# Changing a minibinder against a Bacteroidales specificity protein

The target is a type I restriction modification DNA specificity domain-containing protein from Bacteroidales, or possibly one domain of it.

Target sequence: MGNWQSGATPSRLRKDYYNGDIPWLKTGDLNDSVIKSIPETITRKALEETSVKLNPTGSVLIAMYGATIGKIGILALPATTNQACCACVDYMCDKMFLFYFLLANRKRFVAMGGGGAQPNISKEKITNTHIPLPPLSEQHRIVAKIEELFVHFDKIESSLQA

Starting binder: MLKKIFLEFLETQFEIYSLFEESEKKSGKKSKNKGDFSELFYDFLSFISEELKKVVKKIKKKN

Backbone model:
């Protein structure tokens, strides 16, 4: 399914690690959609001196544990993350196809990782999960239709709640 | 609620597709009935999309 990498939390005692120009995503920022803004930032010093990893635009993120376990997002900008987020940065399919696959399979991944008192998502199990891959052009067509459907769902739900 | 129901449907469709791919690898034969699953999936999505467009249009006319 691609290469997955975890983030980190630079020491909060180091003020020179925070309030820079590099976005630093926490699991609470995950929105099951495209992520266009990330309020907290870290400095280049934090990036160079700690184990945080910069993920490129298009990376697909998932929360591996915590209150938002299984929540996902797609980076619209390069960003680092805390240790509870895992990013897929080198996938061999359409990023939105991967995104919708993960979104649809959230319950399965959470269940696969659970077994103790504190549920988590198993990085090894996600990495080893077979994703059914039609040809890339079919992936694009399927993604486009899924997105059309969500637009229609939003319009209908908005009208019912208005 | 509609999105959640649709996501459960998607989970099932991806699982079925995975089973078809696995069956084709093990048999070494491509099933014409099973090999068209991505087309059937796309056609079903297209049908739902067209029906939802009609519902949206009807709501706009009433509002």
């Amino acid at each position: 399914m691609g290469n997955w990498q975890s983030g980190a939390t630079p020491s909060r005692l180091r003020k020179d690690y925070y309030n820079g120009d590099i976005p630093w995503l926490k699991t609470g920022d995950l929105n099951d959609s495209v992520i266009k803004s990330i309020p907290e930032t870290i400095t280049r010093k934090a990036l160079e001196e700690t184990s945080v990893k910069l993920n490129p635009t298009g990376s697909v993120l998932i929360a591996m544990y915590g209150a938002t376990i299984g929540k996902i997002g797609i980076l619209a900008l390069p960003a680092t993350t805390n240790q509870a987020c895992c990013a897929c940065v080198d996938y061999m399919c359409d990023k939105m196809f991967l995104f919708y696959f993960l979104l649809a399979n959230r319950k399965r991944f959470v269940a696969m990782g659970g077994g103790g008192a504190q549920p988590n998502i198993s990085k090894e199990k996600i990495t080893n999960t077979h994703i059914p891959l039609p040809p890339l052009s079919e992936q694009h067509r399927i993604v486009a239709k899924i997105e059309e459907l969500f637009v229609h769902f939003d319009k209908i739900e908005s009208s019912l709640q208005a | 609620m509609l999105k959640k129901i649709f996501l459960e449907f998607l989970e099932t469709q991806f699982e079925i597709y995975s089973l078809f791919e696995e069956s084709e690898k093990k048999s070494g034969k491509k099933s014409k009935n099973k090999g068209d699953f991505s087309e059937l999936f796309y056609d079903f999505l297209s049908f739902i999309s067209e029906e939802l467009k009609k519902v949206v249009k009807k709501i706009k006319k009433k509002n």

All structures and binding outcomes here are computed predictions, with no experiments behind them.

## 1. M1E, Y42L, S49H

Predicted affinity following M1E, Y42L and S49H turns out lower than for the starting binder, which remains the template, our best design so far. In the template, binder Tyr42 rests against target Arg141 and Lys145, binder Ser49 hydrogen-bonds to target Glu148 and His152, and binder Met1 hardly participates. The variant cannot be placed reliably, so the cause is unclear.

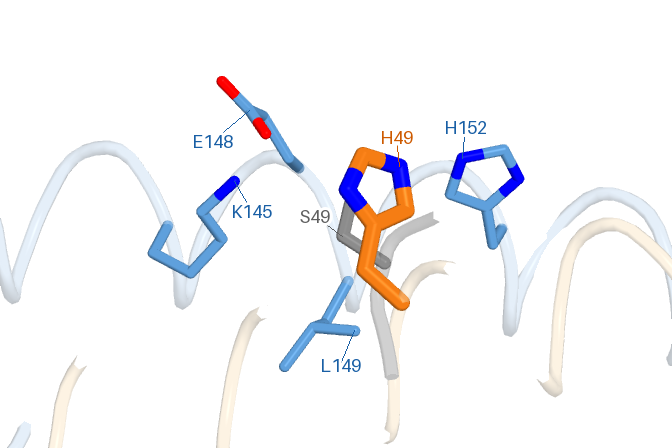
S49H, with the old side chain gray, the new one orange, and target Lys145, Glu148, Leu149 and His152 blue. Throughout, dashed lines are the polar contacts of just the one model drawn; the text goes by what most predictions agree on, which may be fewer bonds.

## 2. Y17F, S49E

Y17F and S49E are predicted to leave binding about unchanged, so the template stays. Binder Phe17 meets target Pro132 and Pro134 just as tyrosine does. Binder Glu49 gains a salt bridge to target Lys145 but sits near the target's negative Glu148, so attraction and repulsion may cancel.

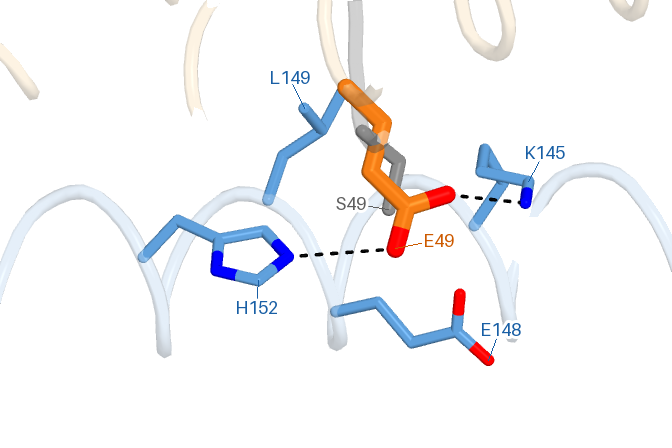
S49E beside target Lys145, Glu148, Leu149 and His152.

## 3. Y17L, V56E

Y17L and V56E are expected to make the binder more potent, and both enter the template. Binder Leu17 still covers the target's prolines. Binder Glu56 keeps valine's packing against target His152, Lys155 and Ile156 and adds a hydrogen bond to that histidine, a plausible source of the gain, though either change could contribute.

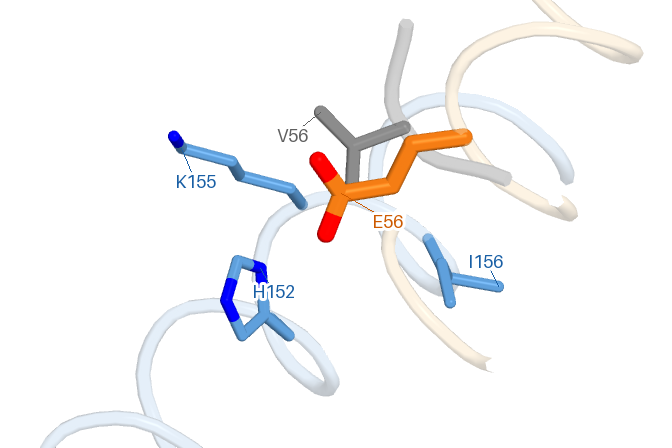
V56E beside target His152, Lys155 and Ile156.

## 4. S18T, Y42E, S49Y

Next come S18T, Y42E and S49Y, and the modelled binder is looser than the template. Binder Glu42 forms a salt bridge with target Arg141 but loses tyrosine's contact with target Lys145. Binder Tyr49 trades the hydrogen bond to target Glu148 for broader packing. Either exchange could be costly, while binder position 18 only grazes the target before and after.

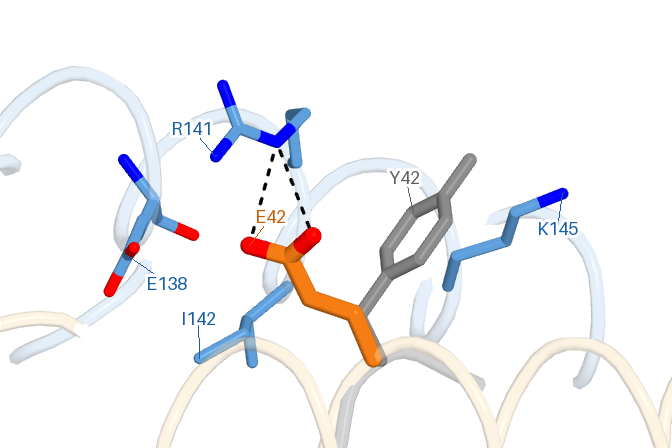
Y42E among target Glu138, Arg141, Ile142 and Lys145.

## 5. E15Q, L17V, Y42F

After E15Q, L17V and Y42F, predicted affinity is far lower. No dependable bound structure emerges to explain why. Binder Glu15 is peripheral in the template, so likelier causes are valine falling short of target Pro132 and Pro134, or binder position 42 losing its hydroxyl.

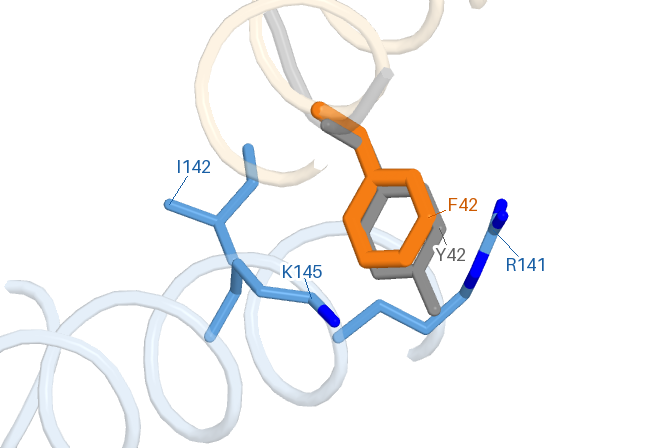
Y42F beside target Arg141, Ile142 and Lys145.

## 6. Y42E, E56V

Computed affinity following Y42E and E56V turns out far lower. Binder Glu42 again pairs with target Arg141, but lies near the target's like-charged Glu138 and leaves its Ile142 and Lys145. Restoring binder Val56 removes that position's hydrogen bond to target His152. Both changes may hurt.

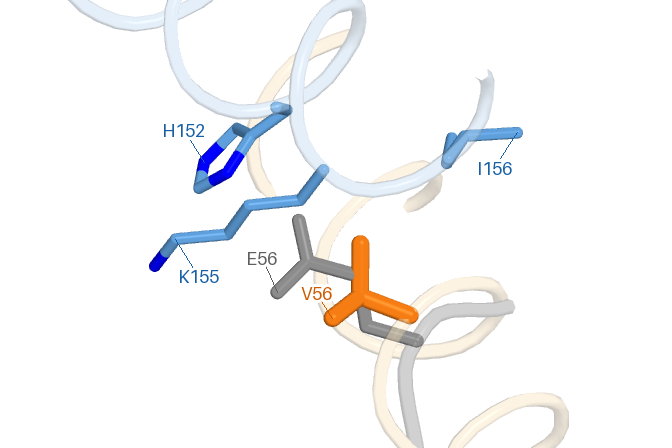
E56V beside target His152, Lys155 and Ile156.

## 7. L45E, L52A

L45E and L52A are expected to make the binder much less potent. In the template, these leucines cover a hydrophobic stripe of target Ile142, Ile146, Leu149, Phe153 and Ile156. The variant's placement is uncertain, but glutamate would bring a charge onto that greasy surface, and alanine would leave some of it uncovered.

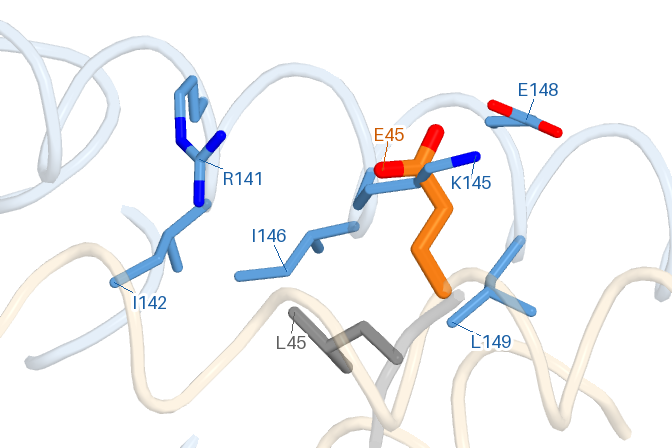
L45E laid onto the earlier design's pose, near target Ile142, Lys145, Ile146 and Leu149.

## 8. L2A, L10A, E21L

This variant carries L2A, L10A and E21L, and is modelled as a far looser binder. It has no trustworthy pose, but the template offers clues. The alanines shorten side chains that touch target Phe153 and Ile146, and leucine cannot reproduce binder Glu21's hydrogen bonds to target His130 and the target's Leu133 backbone.

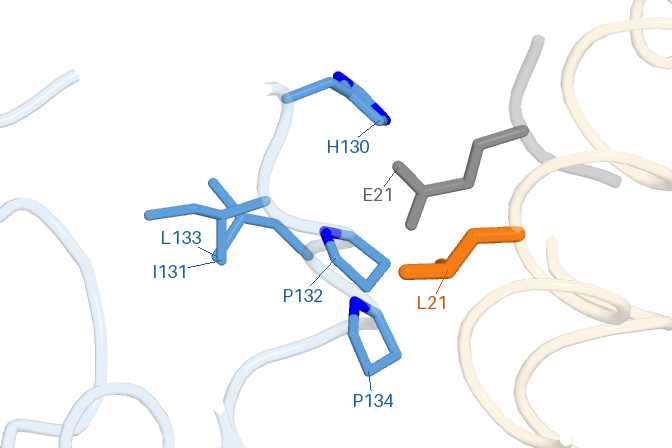
E21L laid onto the earlier design's pose, along target His130 through Pro134.

## 9. E39K, L52M

After E39K and L52M, predicted affinity is higher, and both join the template. Binder Lys39 only brushes target Glu138, but replacing glutamate there probably relieves repulsion. The binder's flexible Met52 gives up target Leu149 while keeping His152, Phe153 and Ile156. Elsewhere, binder Leu2 and Ile59 pick up target Ile156 and Leu160, respectively. Neither change can be credited alone.

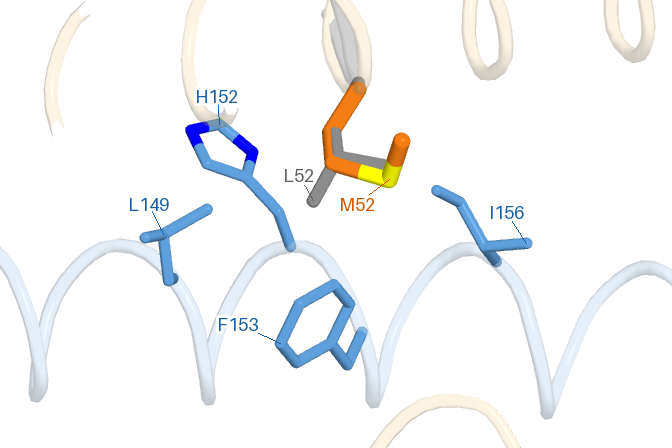
L52M among target Leu149, His152, Phe153 and Ile156.

## 10. L2R, E8H

L2R and E8H are predicted to weaken binding greatly. Binder Arg2 keeps target Phe153 but loses Ile156, suggesting that a charged side chain suits this hydrophobic patch poorly. Binder His8 loses glutamate's marginal contact with target Lys107. These small differences do not fully explain so large a drop.

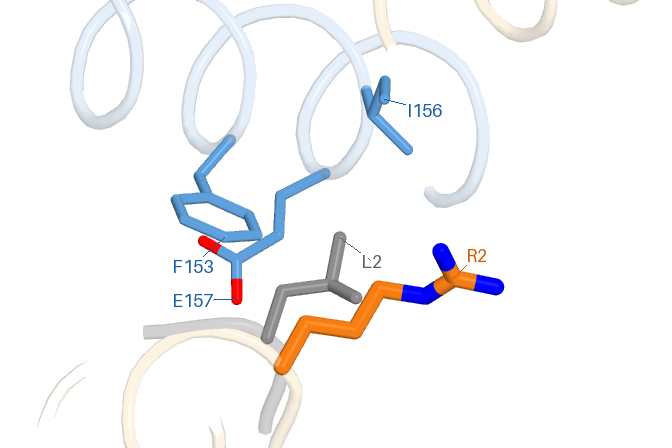
L2R beside target Phe153, Ile156 and Glu157.

## 11. E21D, K34T, G35A

E21D, K34T and G35A are expected to make the binder more potent, and this variant becomes the template. The binder's shorter Asp21 keeps the hydrogen bonds to target His130 and Leu133 while adding packing against the histidine. Binder Thr34 and Ala35, at previously unengaged positions, meet target Pro134 and Pro135. Binder Ser18 and Glu22 also gain contacts along this loop, so fuller coverage may explain the improvement.

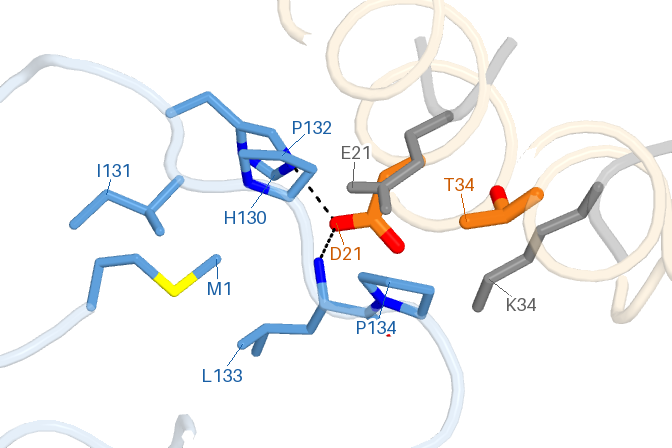
E21D and K34T along target His130 through Pro134.

## 12. M1L, F41D

Here the changes are M1L and F41D, and the modelled binder is far looser. No reliable complex forms. In the template, binder Met1 scarcely reaches target Glu157, whereas binder Phe41 lies against target Ile142, so swapping that ring for a charge seems the likelier cause.

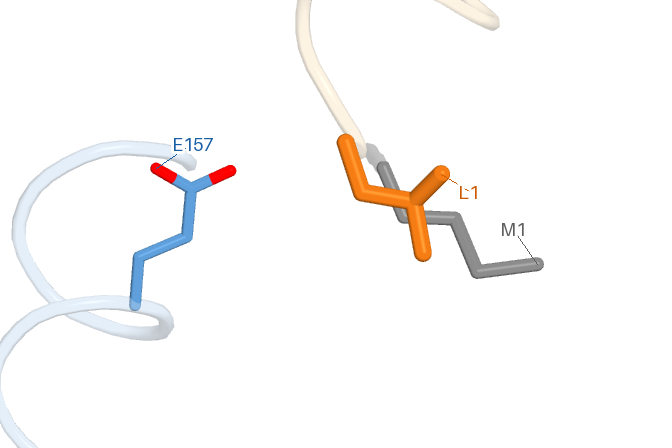
M1L near target Glu157.

## 13. S18A, S49L, M52I

After S18A, S49L and M52I, predicted affinity is about the same, and the template stands. Replacing the binder's serines removes their hydrogen bonds to target His130 and Glu148. Binder Leu49 may compensate by spreading across target Lys145, Glu148, Leu149 and His152. Binder Ile52 keeps target Phe153 but exchanges His152 and Ile156 for Leu149.

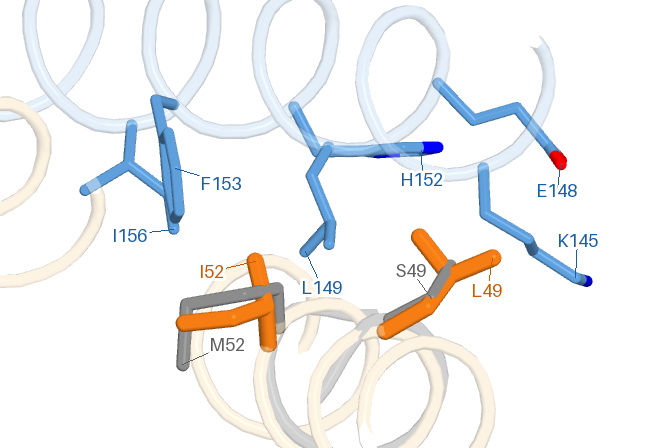
S49L and M52I facing target Glu148, Leu149, His152 and Phe153.

## 14. L7E, E22N, E56L

Computed affinity following L7E, E22N and E56L turns out lower. Binder Glu7 adds a salt bridge to target Arg106, and binder Asn22 preserves the contacts with target His130. Binder Leu56 packs like glutamate but cannot hydrogen-bond to target His152, a possible cause that echoes variant 6.

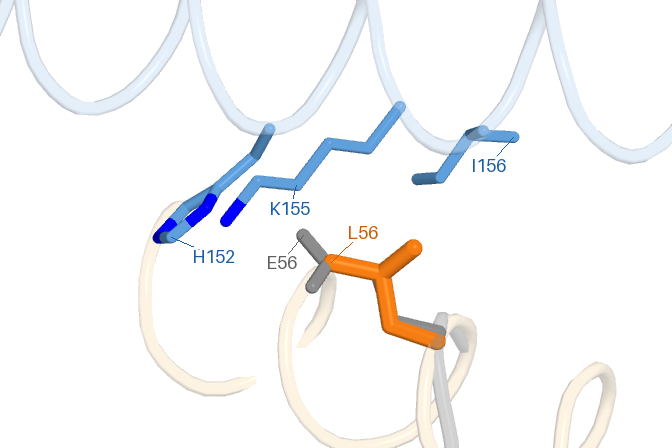
E56L beside target His152, Lys155 and Ile156.

## 15. L7F, Y42L

L7F and Y42L are predicted to weaken binding. Binder Phe7 extends its reach from target Leu103 to Ala104 and Phe150, while binder Leu42 keeps target Arg141 but swaps Lys145 for Ile142. Binder Ser38 also loses target Pro134. The missing tyrosine may matter more than the added packing.

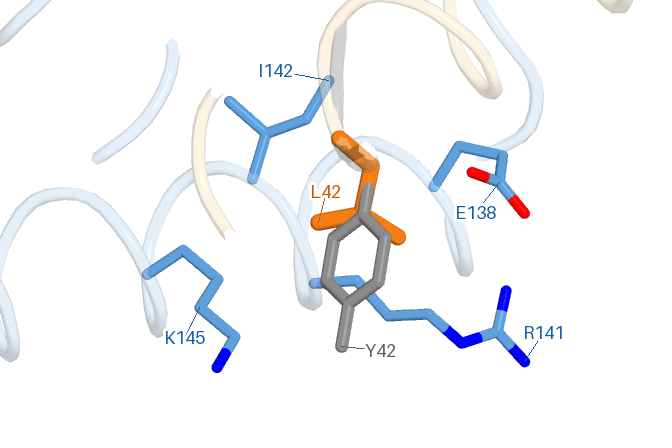
Y42L among target Glu138, Arg141, Ile142 and Lys145.

## 16. L2F, S38A

With L2F and S38A, the modelled binder is about as tight as the template, which is retained. Binder Phe2 keeps leucine's contacts with target Phe153 and Ile156 and adds Glu157. Binder Ala38 touches target Pro134 and Glu138 as serine does, suggesting the hydroxyl is dispensable.

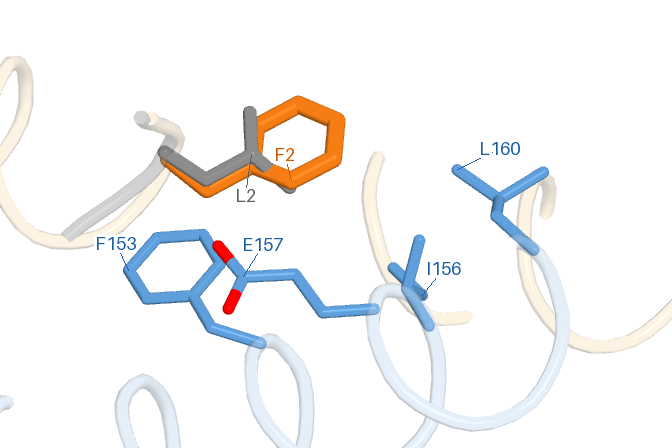
L2F beside target Phe153, Ile156, Glu157 and Leu160.

## What this target wants

The best design is variant 11, which carries Y17L, E21D, K34T, G35A, E39K, L52M and V56E and is predicted to bind far better than the start.

Final binder: MLKKIFLEFLETQFEILSLFDESEKKSGKKSKNTADFSKLFYDFLSFISEEMKKVEKKIKKKN

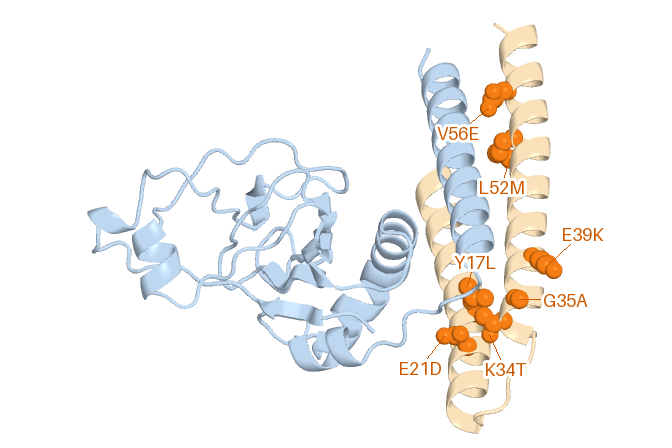
The final complex, with the target pale blue, the binder pale orange and side chains that differ from the start as orange spheres.

Because changes come in groups, lessons about single positions are inferences. The predictions favor sizeable hydrophobic side chains at binder positions 2, 6, 10, 41, 45 and 52, against the target stripe from Ile142 to Ile156. Binder Phe14, never varied, covers another patch around target Phe97 and Phe101.

Beside the stripe, they favor binder Glu56, which hydrogen-bonds to target His152, and binder Tyr42, against target Arg141 and Lys145. Every variant replacing either fares worse. Along the target's His130 to Pro135 loop, they favor a hydrogen-bonding carboxylate at binder position 21, with packing from binder Leu17, Thr34 and Ala35.

The predictions disfavor charges or alanines in place of the stripe's hydrophobic partners, and acidic residues near target Glu138. A new salt bridge is no guarantee: variants that gain one through binder Glu7, Glu42 or Glu49 show no predicted improvement.